How a designed helical binder meets a plant cystatin, mutation by mutation

The most distinctive feature of this binding site is a tryptophan, a broad aromatic surface beside a strand rich in valine. The target is cysteine proteinase inhibitor 5 from Phtheirospermum japonicum, a plant member of the cystatin family, whose members block papain-like proteases. Everything said here about structure and binding is computed, not measured in a laboratory.

Target sequence: MGGSKIVGGWQPIKNLTDPSVVKIANFAVAEHNQEPKATKLEFVSIISGERQVVAGLNYKLVISATESGSKSTKPDYYSTTVYEKSWEKLLKLISFQKLLKN

Starting binder sequence: SDFEEKYYLVLLQIIFFLLDHFRKKYGLDPKDPRVQRLARRIARRIMRRLLKRIGKEGLMKETFSELMDIAKEILKEIEAAQ

Folding the sequences together gives this model.
Amino acid sequence: MGGSKIVGGWQPIKNLTDPSVVKIANFAVAEHNQEPKATKLEFVSIISGERQVVAGLNYKLVISATESGSKSTKPDYYSTTVYEKSWEKLLKLISFQKLLKN
Amino acid sequence: SDFEEKYYLVLLQIIFFLLDHFRKKYGLDPKDPRVQRLARRIARRIMRRLLKRIGKEGLMKETFSELMDIAKEILKEIEAAQ
């Protein structure tokens, strides 16, 4: 593996429209929505993200989403961490948190 | 480039899969440099066949899970030819 600096470190995700990344964002929102007390969200877009090669991939994404049934069309922003082990078809939601603004 | 980034991420996931596969199926130690060299060699062979099968466009459009399904099929073909 000549010159690989991406193993073990966090690297910016260059292509935020990559189906592999979009799948992660959709999974995170879907898992969040399954929590009994969660405010239901509708995914809007990925704002930024980082990816870490481990045995699998860790993703740290900032996404935008709207509250389901909200009168407002302005999205809120959320930070989420997801682990993927692709050859096992394993996805785990590690964290999902609304980003607070002033 | 976006292709080079996705290529390396797929290759690394194939390597991790192979190390796990070799440990489970053959009892090979994933920390042994000889096993790591074998995994890298087989991973490159799998990647070449994968790209022949689906092209650059296929690599960019498929998810990692879909790509790993293809990689597993190719591994089975390689093992069957041994």

The tryptophan is the target's Trp87. Around it lie the target's Val53, Val54, Ala55 and Gly56, then a fringe of charge: Arg51, Lys14, Asp18, Lys23, Glu88 and Lys89. The binder is a small helical protein. Its first helix supplies most of the interface, with Phe16 and Phe17 near Trp87, Leu9 and Leu12 along the strand, and Glu5 and Lys6 paired with the target's Arg51 and Asp18. Its fourth helix adds Phe64, Met68, Asp69 and Lys72. Each trial below changes the parent sequence, meaning the best design so far.

Trial 1 makes E5D/F17Y. In the parent sequence, Glu5 rests on the target's Lys14 and forms a salt bridge with Arg51, while Phe17 lies against Trp87. Carrying E5D/F17Y, the complex is predicted to be about as stable as before, and the parent sequence is kept. Asp5 now pairs with Lys14 instead of Arg51, and Tyr17 still covers Trp87. Probably little changes because the acid and the aromatic ring are both preserved.

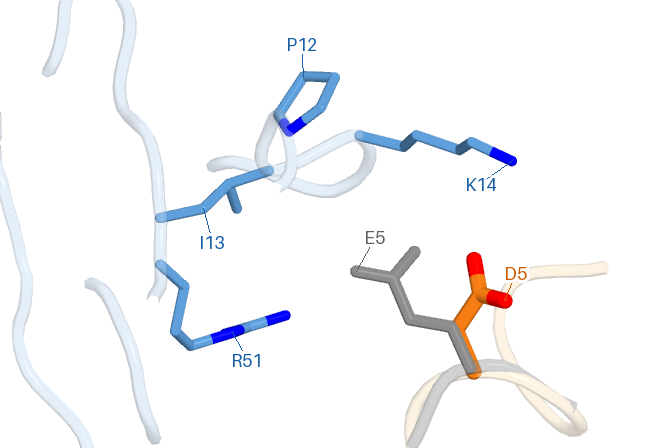
E5D, with the old side chain in gray, the new one in orange and the target's Pro12, Ile13, Lys14 and Arg51 in blue. In every panel, a dashed line is a polar contact in that particular model; some don't hold up in repeat predictions, and the text doesn't count them.

Trial 2 makes D2N/F16G. Asp2 touches the target's Asn15, and Phe16 covers Val53, Val54, Ala55 and Trp87. The predicted affinity of the D2N/F16G variant, set against the parent sequence, comes out about even, so the parent stays. Asn2 has no lasting contact and Gly16 only grazes the surface. The whole pose shifts: Glu5 leaves Lys14 and Arg51 for the neighborhood of Asp18, a like charge, while Leu12 reaches Arg51 and Ile15 reaches Val53. These new nonpolar contacts may offset what is lost.

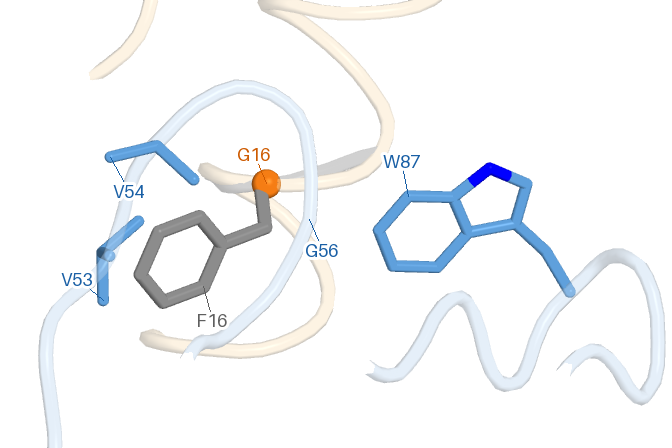
F16G, with the old binder laid onto the new pose, beside the target's Val53, Val54, Gly56 and Trp87.

Trial 3 makes F16K, at the same phenylalanine over the valines, Ala55 and Trp87. Introducing F16K is predicted to lower binding to the target severely, and the parent sequence is kept. The model finds no dependable placement for the variant, so there are no new contacts to read. A likely reason is the positive charge, poorly matched to a site that already holds several target lysines and an arginine.

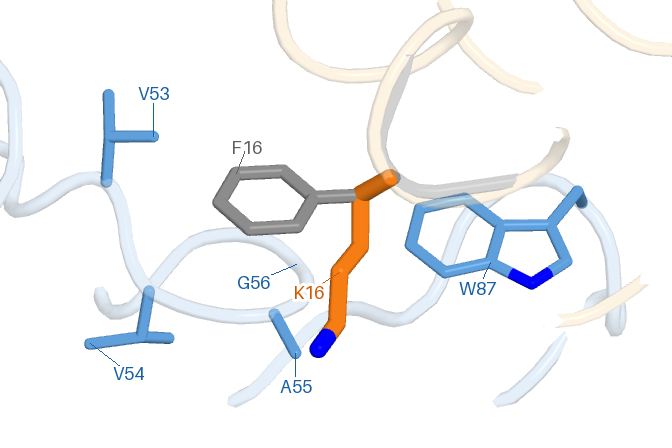
F16K, laid onto the earlier design's pose, beside the target's Val53, Val54, Ala55, Gly56 and Trp87.

Trial 4 makes L9A. Leu9 lies against the target's Arg51. Carrying L9A, the complex is predicted to be far less stable than the parent sequence, which remains in place. Again the predicted pose cannot be trusted. Alanine is nonpolar too, but much smaller, so the loss of side-chain bulk is the probable cause.

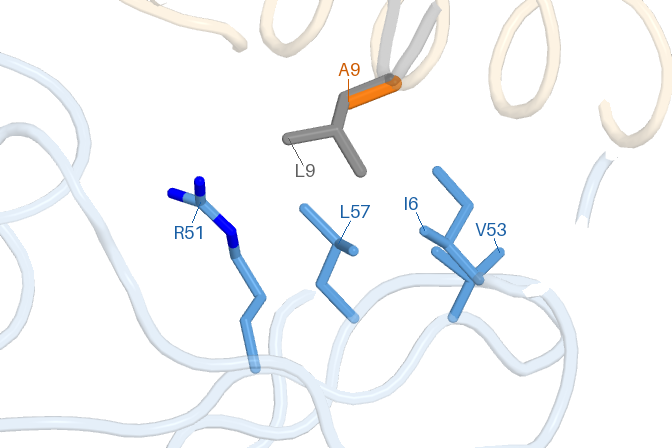
L9A, laid onto the earlier design's pose, beside the target's Ile6, Arg51, Val53 and Leu57.

Trial 5 makes F17V/E62V. Phe17 sits on Trp87, while Glu62, in a loop, just reaches the target's Ser20. The predicted affinity of the F17V/E62V variant falls far behind that of the parent sequence, which is retained. No reliable pose emerges. Valine lacks the aromatic ring that faced Trp87, which may be the main loss, but the paired mutations cannot be separated here.

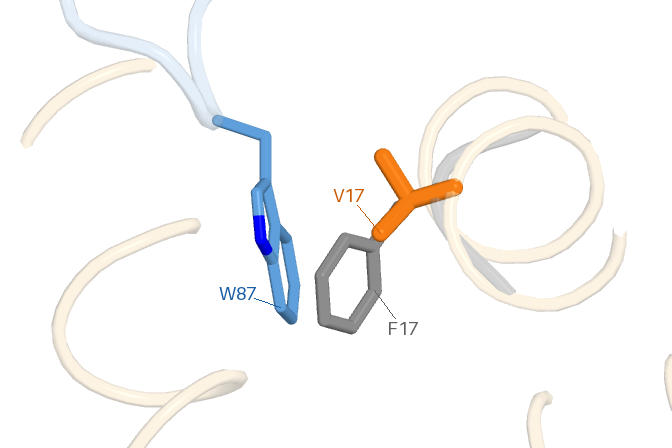
F17V, beside the target's Trp87.

Trial 6 makes E62F/S65T. Glu62 has its faint contact with Ser20, and Ser65 hydrogen-bonds to the target's Lys89. Introducing E62F/S65T is predicted to leave binding to the target roughly intact, and the parent sequence stays. Phe62 touches Ser20 as lightly as the glutamate did. Thr65 hydrogen-bonds to Lys23 and rests against Lys89. Threonine keeps serine's hydroxyl, which probably explains why the swap is tolerated.

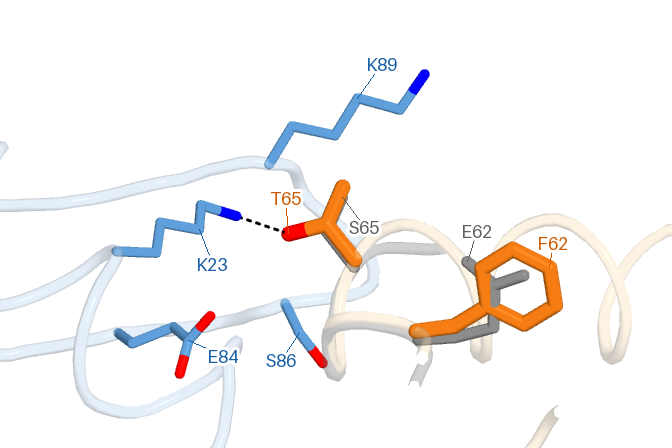
S65T and E62F, beside the target's Lys23, Glu84, Ser86 and Lys89.

Trial 7 makes F64M. Phe64 covers the target's Ser20 and Leu57, and its backbone hydrogen-bonds to Ser20. Carrying F64M, the complex is predicted to be more stable than the parent sequence, so F64M is carried forward. The backbone bond survives, and Met64 now touches Ser86. Nearby, the binder's Gln13 gives up Ser86 and Trp87 to hydrogen-bond to the backbone of Gly56. Methionine is slimmer and more flexible than phenylalanine, which may give Gln13 the freedom to move.

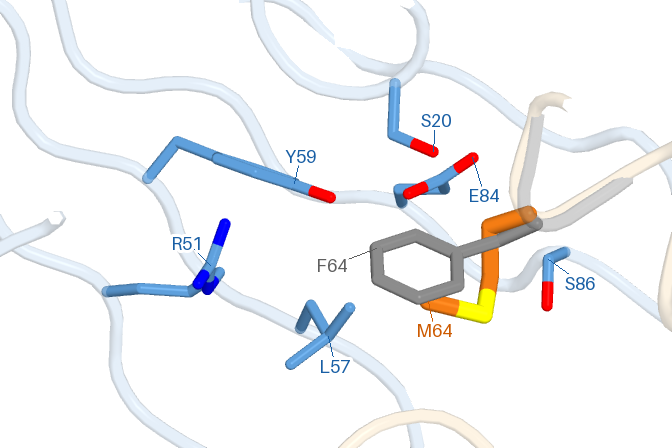
F64M, beside the target's Ser20, Arg51, Leu57, Tyr59, Glu84 and Ser86.

Trial 8 makes Y8E. Tyr8 leans on the target's Ile6. The predicted affinity of the Y8E variant, set against the parent sequence, comes out about level, and the mutation is not adopted. Glu8 makes no lasting contact, while the binder's Gln36 picks up a hydrogen bond to the backbone of the target's Met1. The tyrosine's contact seems to contribute little to binding.

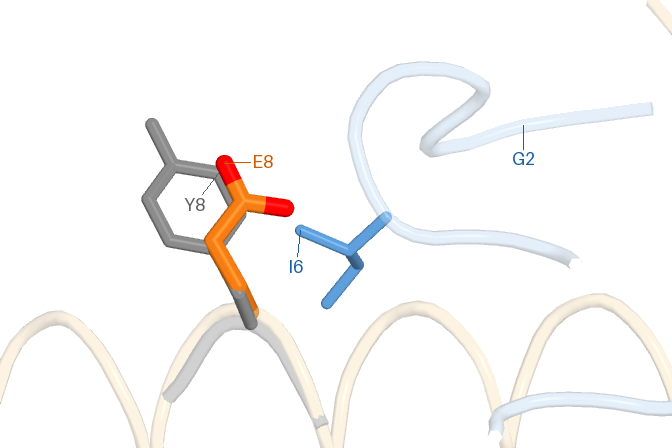
Y8E, beside the target's Gly2 and Ile6.

Trial 9 makes L12I/D20N. Leu12 packs against the target's Val7 and Val53, and Asp20 sits near Glu88, a like charge. Introducing L12I/D20N is predicted to lower binding drastically, and the parent sequence is kept. No trustworthy pose results. Isoleucine is as nonpolar as leucine, and removing a like-charge approach should not hurt by itself, so the contacts leave this result unexplained.

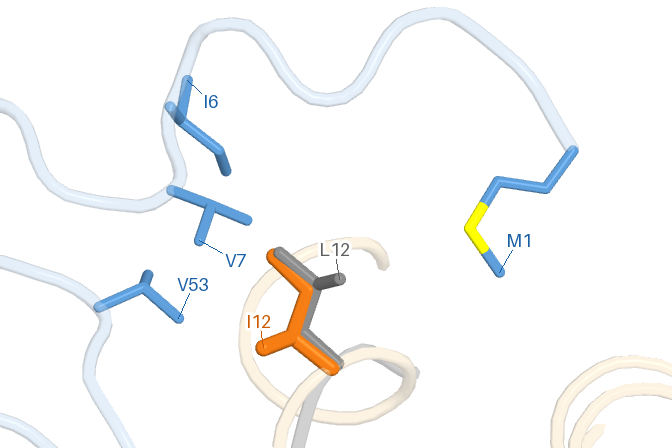
L12I, laid onto the earlier design's pose, beside the target's Met1, Ile6, Val7 and Val53.

Trial 10 makes L11V/M60L. Leu11 has no lasting contact with the target, and Met60 skims Asn15, Asp18 and Pro19. Carrying L11V/M60L, the complex is predicted to be about as stable as the parent sequence, which stays. Val11 remains out of contact, and Leu60 still skims Asp18 and Pro19. Both swaps exchange one nonpolar side chain for another at the margin, so a small effect is unsurprising.

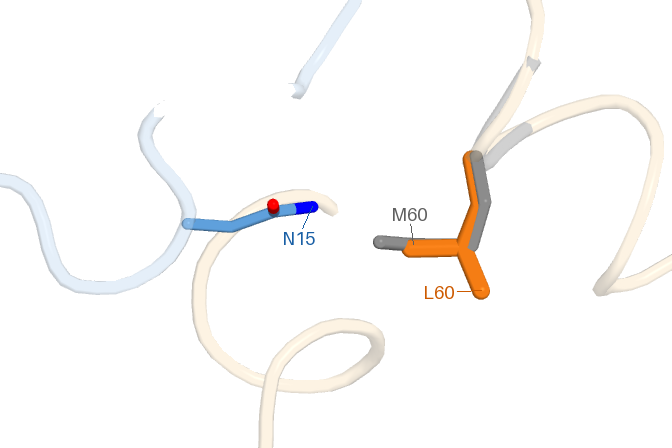
M60L, beside the target's Asn15.

Trial 11 makes F16D. In the current parent, Phe16 touches the target's Val54, Ala55 and Trp87. The predicted affinity of the F16D variant is much the same as that of the parent sequence, which is retained. Asp16 hydrogen-bonds to the backbone of Ala55 and still touches Ala55 and Trp87. The new polar bond may pay for the lost nonpolar surface.

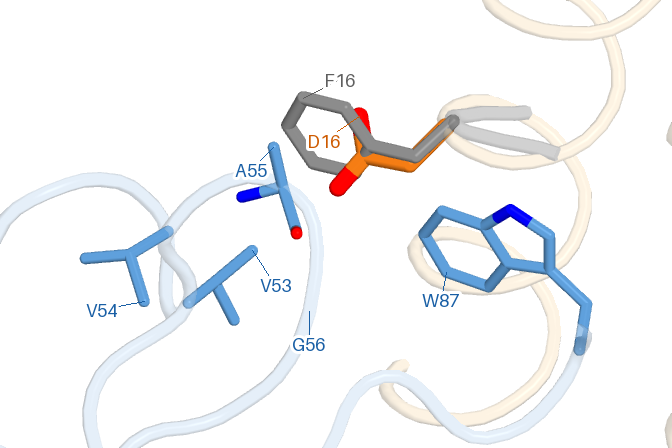
F16D, beside the target's Val53, Val54, Ala55, Gly56 and Trp87.

Trial 12 makes M64Y. Met64 touches the target's Ser86, with its backbone bonded to Ser20. Introducing M64Y is predicted to lower binding to the target greatly, so Met64 stays. Tyr64 keeps the backbone bond and covers Ser20, Leu57 and Glu84, yet Gln13 swings back from Gly56 to Ser86 and Trp87. The bulkier ring probably costs more by disturbing Gln13 than its own contacts return.

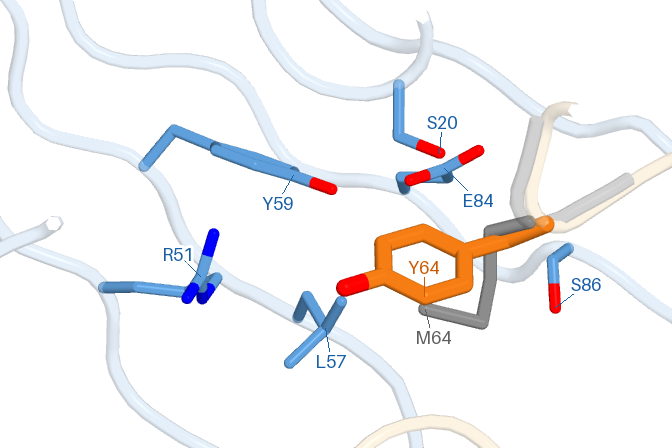
M64Y, beside the target's Ser20, Arg51, Leu57, Tyr59, Glu84 and Ser86.

Trial 13 makes F16Y, again where Phe16 touches Val54, Ala55 and Trp87. Carrying F16Y, the complex is predicted to hold together about as well as the parent sequence, which is kept. Tyr16 maintains those contacts and adds the target's Val53. The ring is conserved, so the similar result is reasonable.

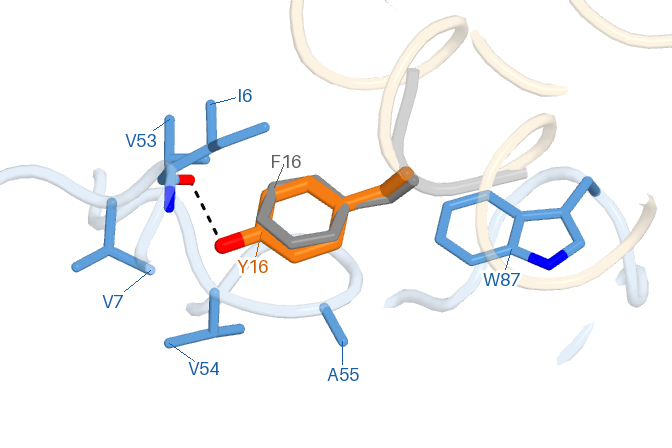
F16Y, beside the target's Ile6, Val7, Val53, Val54, Ala55 and Trp87.

Trial 14 makes M64F/E66D. Met64 is as before, and Glu66 has no lasting contact with the target. The predicted affinity of the M64F/E66D variant comes out behind the parent sequence, which stays. Phe64 covers Ser20, Leu57 and Glu84, Gln13 returns to Ser86 and Trp87, and Asp66 remains out of contact. Ring bulk at position 64 is again the likelier cause, though E66D is not tested alone.

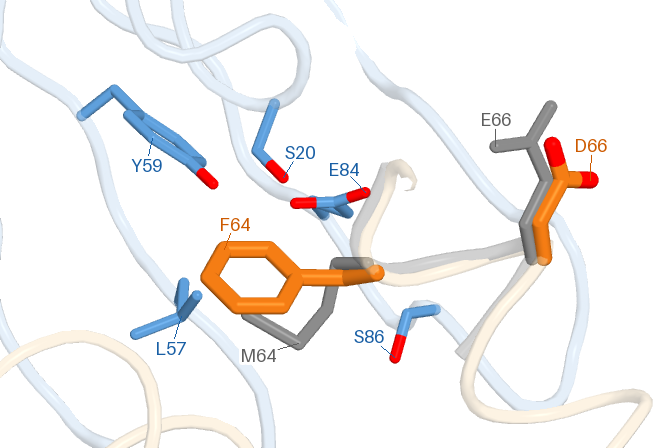
M64F and E66D, beside the target's Ser20, Leu57, Tyr59, Glu84 and Ser86.

Trial 15 makes D2F. Asp2 touches the target's Asn15. Introducing D2F is predicted to raise binding to the target, and the mutation is carried forward. Phe2 covers both Lys14 and Asn15. Glu5 gains a hydrogen bond to the backbone of Asn15, and Leu9 reaches Leu57. In exchange, Thr63 leaves Pro19, and Met64 trades Ser20 and Ser86 for Glu84. The larger nonpolar surface of phenylalanine is a plausible source of the gain.

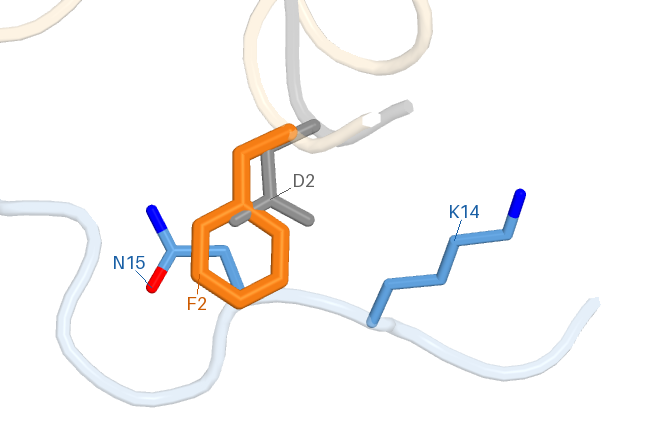
D2F, beside the target's Lys14 and Asn15.

Trial 16 makes I15S/R40Y. Ile15 has no lasting contact with the target, and Arg40 just meets Met1. Carrying I15S/R40Y, the complex is predicted to be far less stable than the parent sequence, which is retained. Ser15 stays out of contact, while Tyr40 covers Met1 and Gly2. Thr63 returns to Pro19 and Met64 to Ser20 and Ser86, but Leu9 loses Leu57 and Met64 loses Glu84. These modest exchanges do not account for so large a drop, and neither mutation can be singled out.

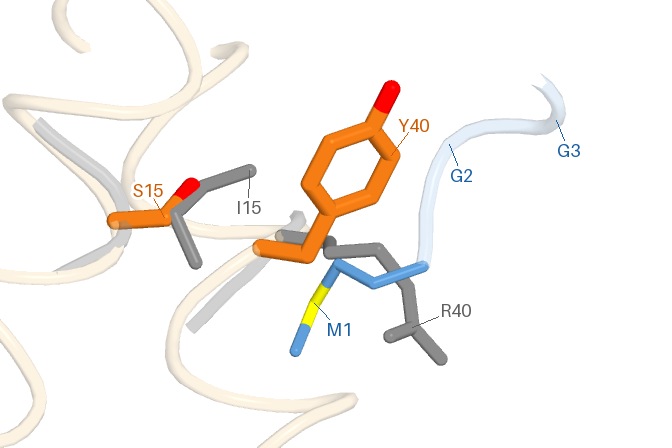
R40Y and I15S, beside the target's Met1, Gly2 and Gly3.

Trial 17 makes L9I/F16D. Leu9 touches the target's Arg51 and Leu57, and Phe16 covers Val7, Val53, Val54, Ala55 and Trp87. The predicted affinity of the L9I/F16D variant comes out ahead of the parent sequence, and both mutations are carried forward. Ile9 keeps its contacts. Asp16 gives up the valines but hydrogen-bonds to the backbone of Ala55 and Gly56, and Met64 regains Ser86. Those polar bonds may help, but F16D alone was roughly neutral in an earlier parent, and L9I is untested alone, so the credit stays shared.

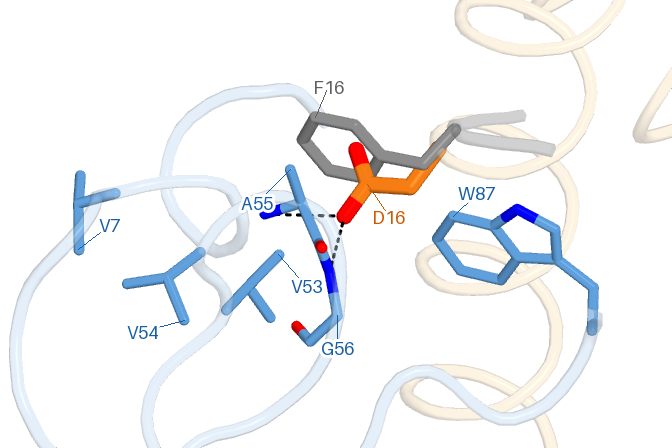
F16D, beside the target's Val7, Val53, Val54, Ala55, Gly56 and Trp87.

Trial 18 makes E4R/L12Y. Glu4 touches the target's Met1, and Leu12 packs against Val53. Introducing E4R/L12Y is predicted to lower binding severely, and the parent sequence stays. No dependable pose is found. Tyrosine is larger and more polar than leucine and may not suit the place beside Val53, but E4R could also contribute.

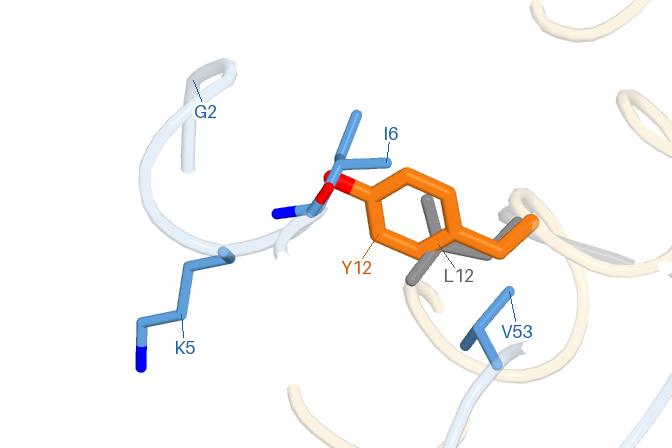
L12Y, laid onto the earlier design's pose, beside the target's Gly2, Lys5, Ile6 and Val53.

Trial 19 makes F17W, where Phe17 lies on Trp87. Carrying F17W, the complex is predicted to be about as stable as the parent sequence, so Phe17 is kept. Trp17 occupies the same target tryptophan. One aromatic ring seems able to stand in for another here.

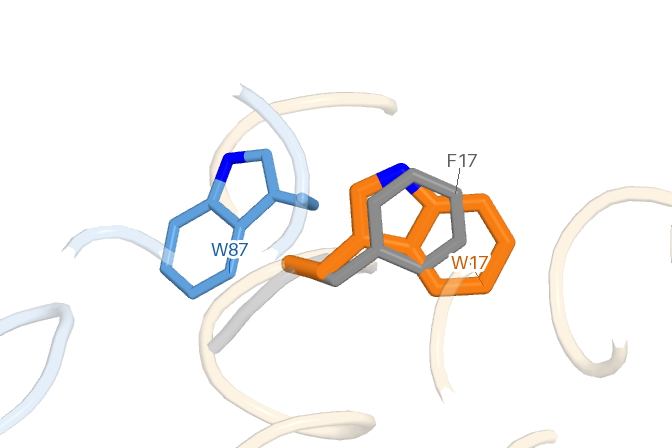
F17W, beside the target's Trp87.

The overall best is therefore the parent sequence left by trial 17, which combines D2F, L9I, F16D and F64M. It is predicted to bind far better than the starting design.

Final binder sequence: SFFEEKYYIVLLQIIDFLLDHFRKKYGLDPKDPRVQRLARRIARRIMRRLLKRIGKEGLMKETMSELMDIAKEILKEIEAAQ

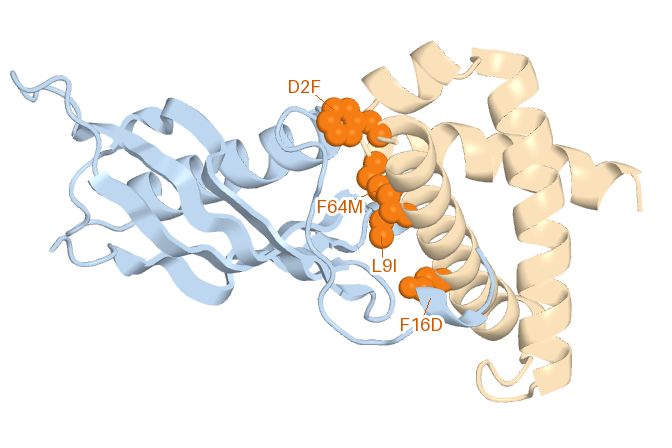
The whole final complex, with the target in pale blue, the binder in pale orange and the side chains that differ from the start as orange spheres.

What does this target want from a binder? The predictions favor a flat aromatic side chain at position 17 to meet Trp87: phenylalanine, tyrosine and tryptophan all serve, while valine failed in a pair. Position 9 needs nonpolar bulk against Arg51 and Leu57; leucine and isoleucine are both workable, and alanine is too small. Leucine is the safe choice at position 12 beside Val53, although both replacements were tried only with a partner. Position 2 favors phenylalanine over Lys14 and Asn15.

Position 64 favors slim, flexible methionine over an aromatic ring, apparently because Gln13 can then reach the backbone of Gly56. Position 16 is forgiving: aromatic rings and aspartate are accepted, and even glycine passed in a pair, but lysine should be avoided. An acid at position 5 suits the target's Lys14 and Arg51.

At the edges, Lys6 with Asp18, Lys24 with Glu88, and Asp69 with Lys89 form sensible charge pairs in the final model, though none of these binder residues was varied. Changes at positions 8, 60 and 62 appear to matter little. Positions 15 and 40 deserve caution, since changing them together was costly for reasons the contacts do not reveal.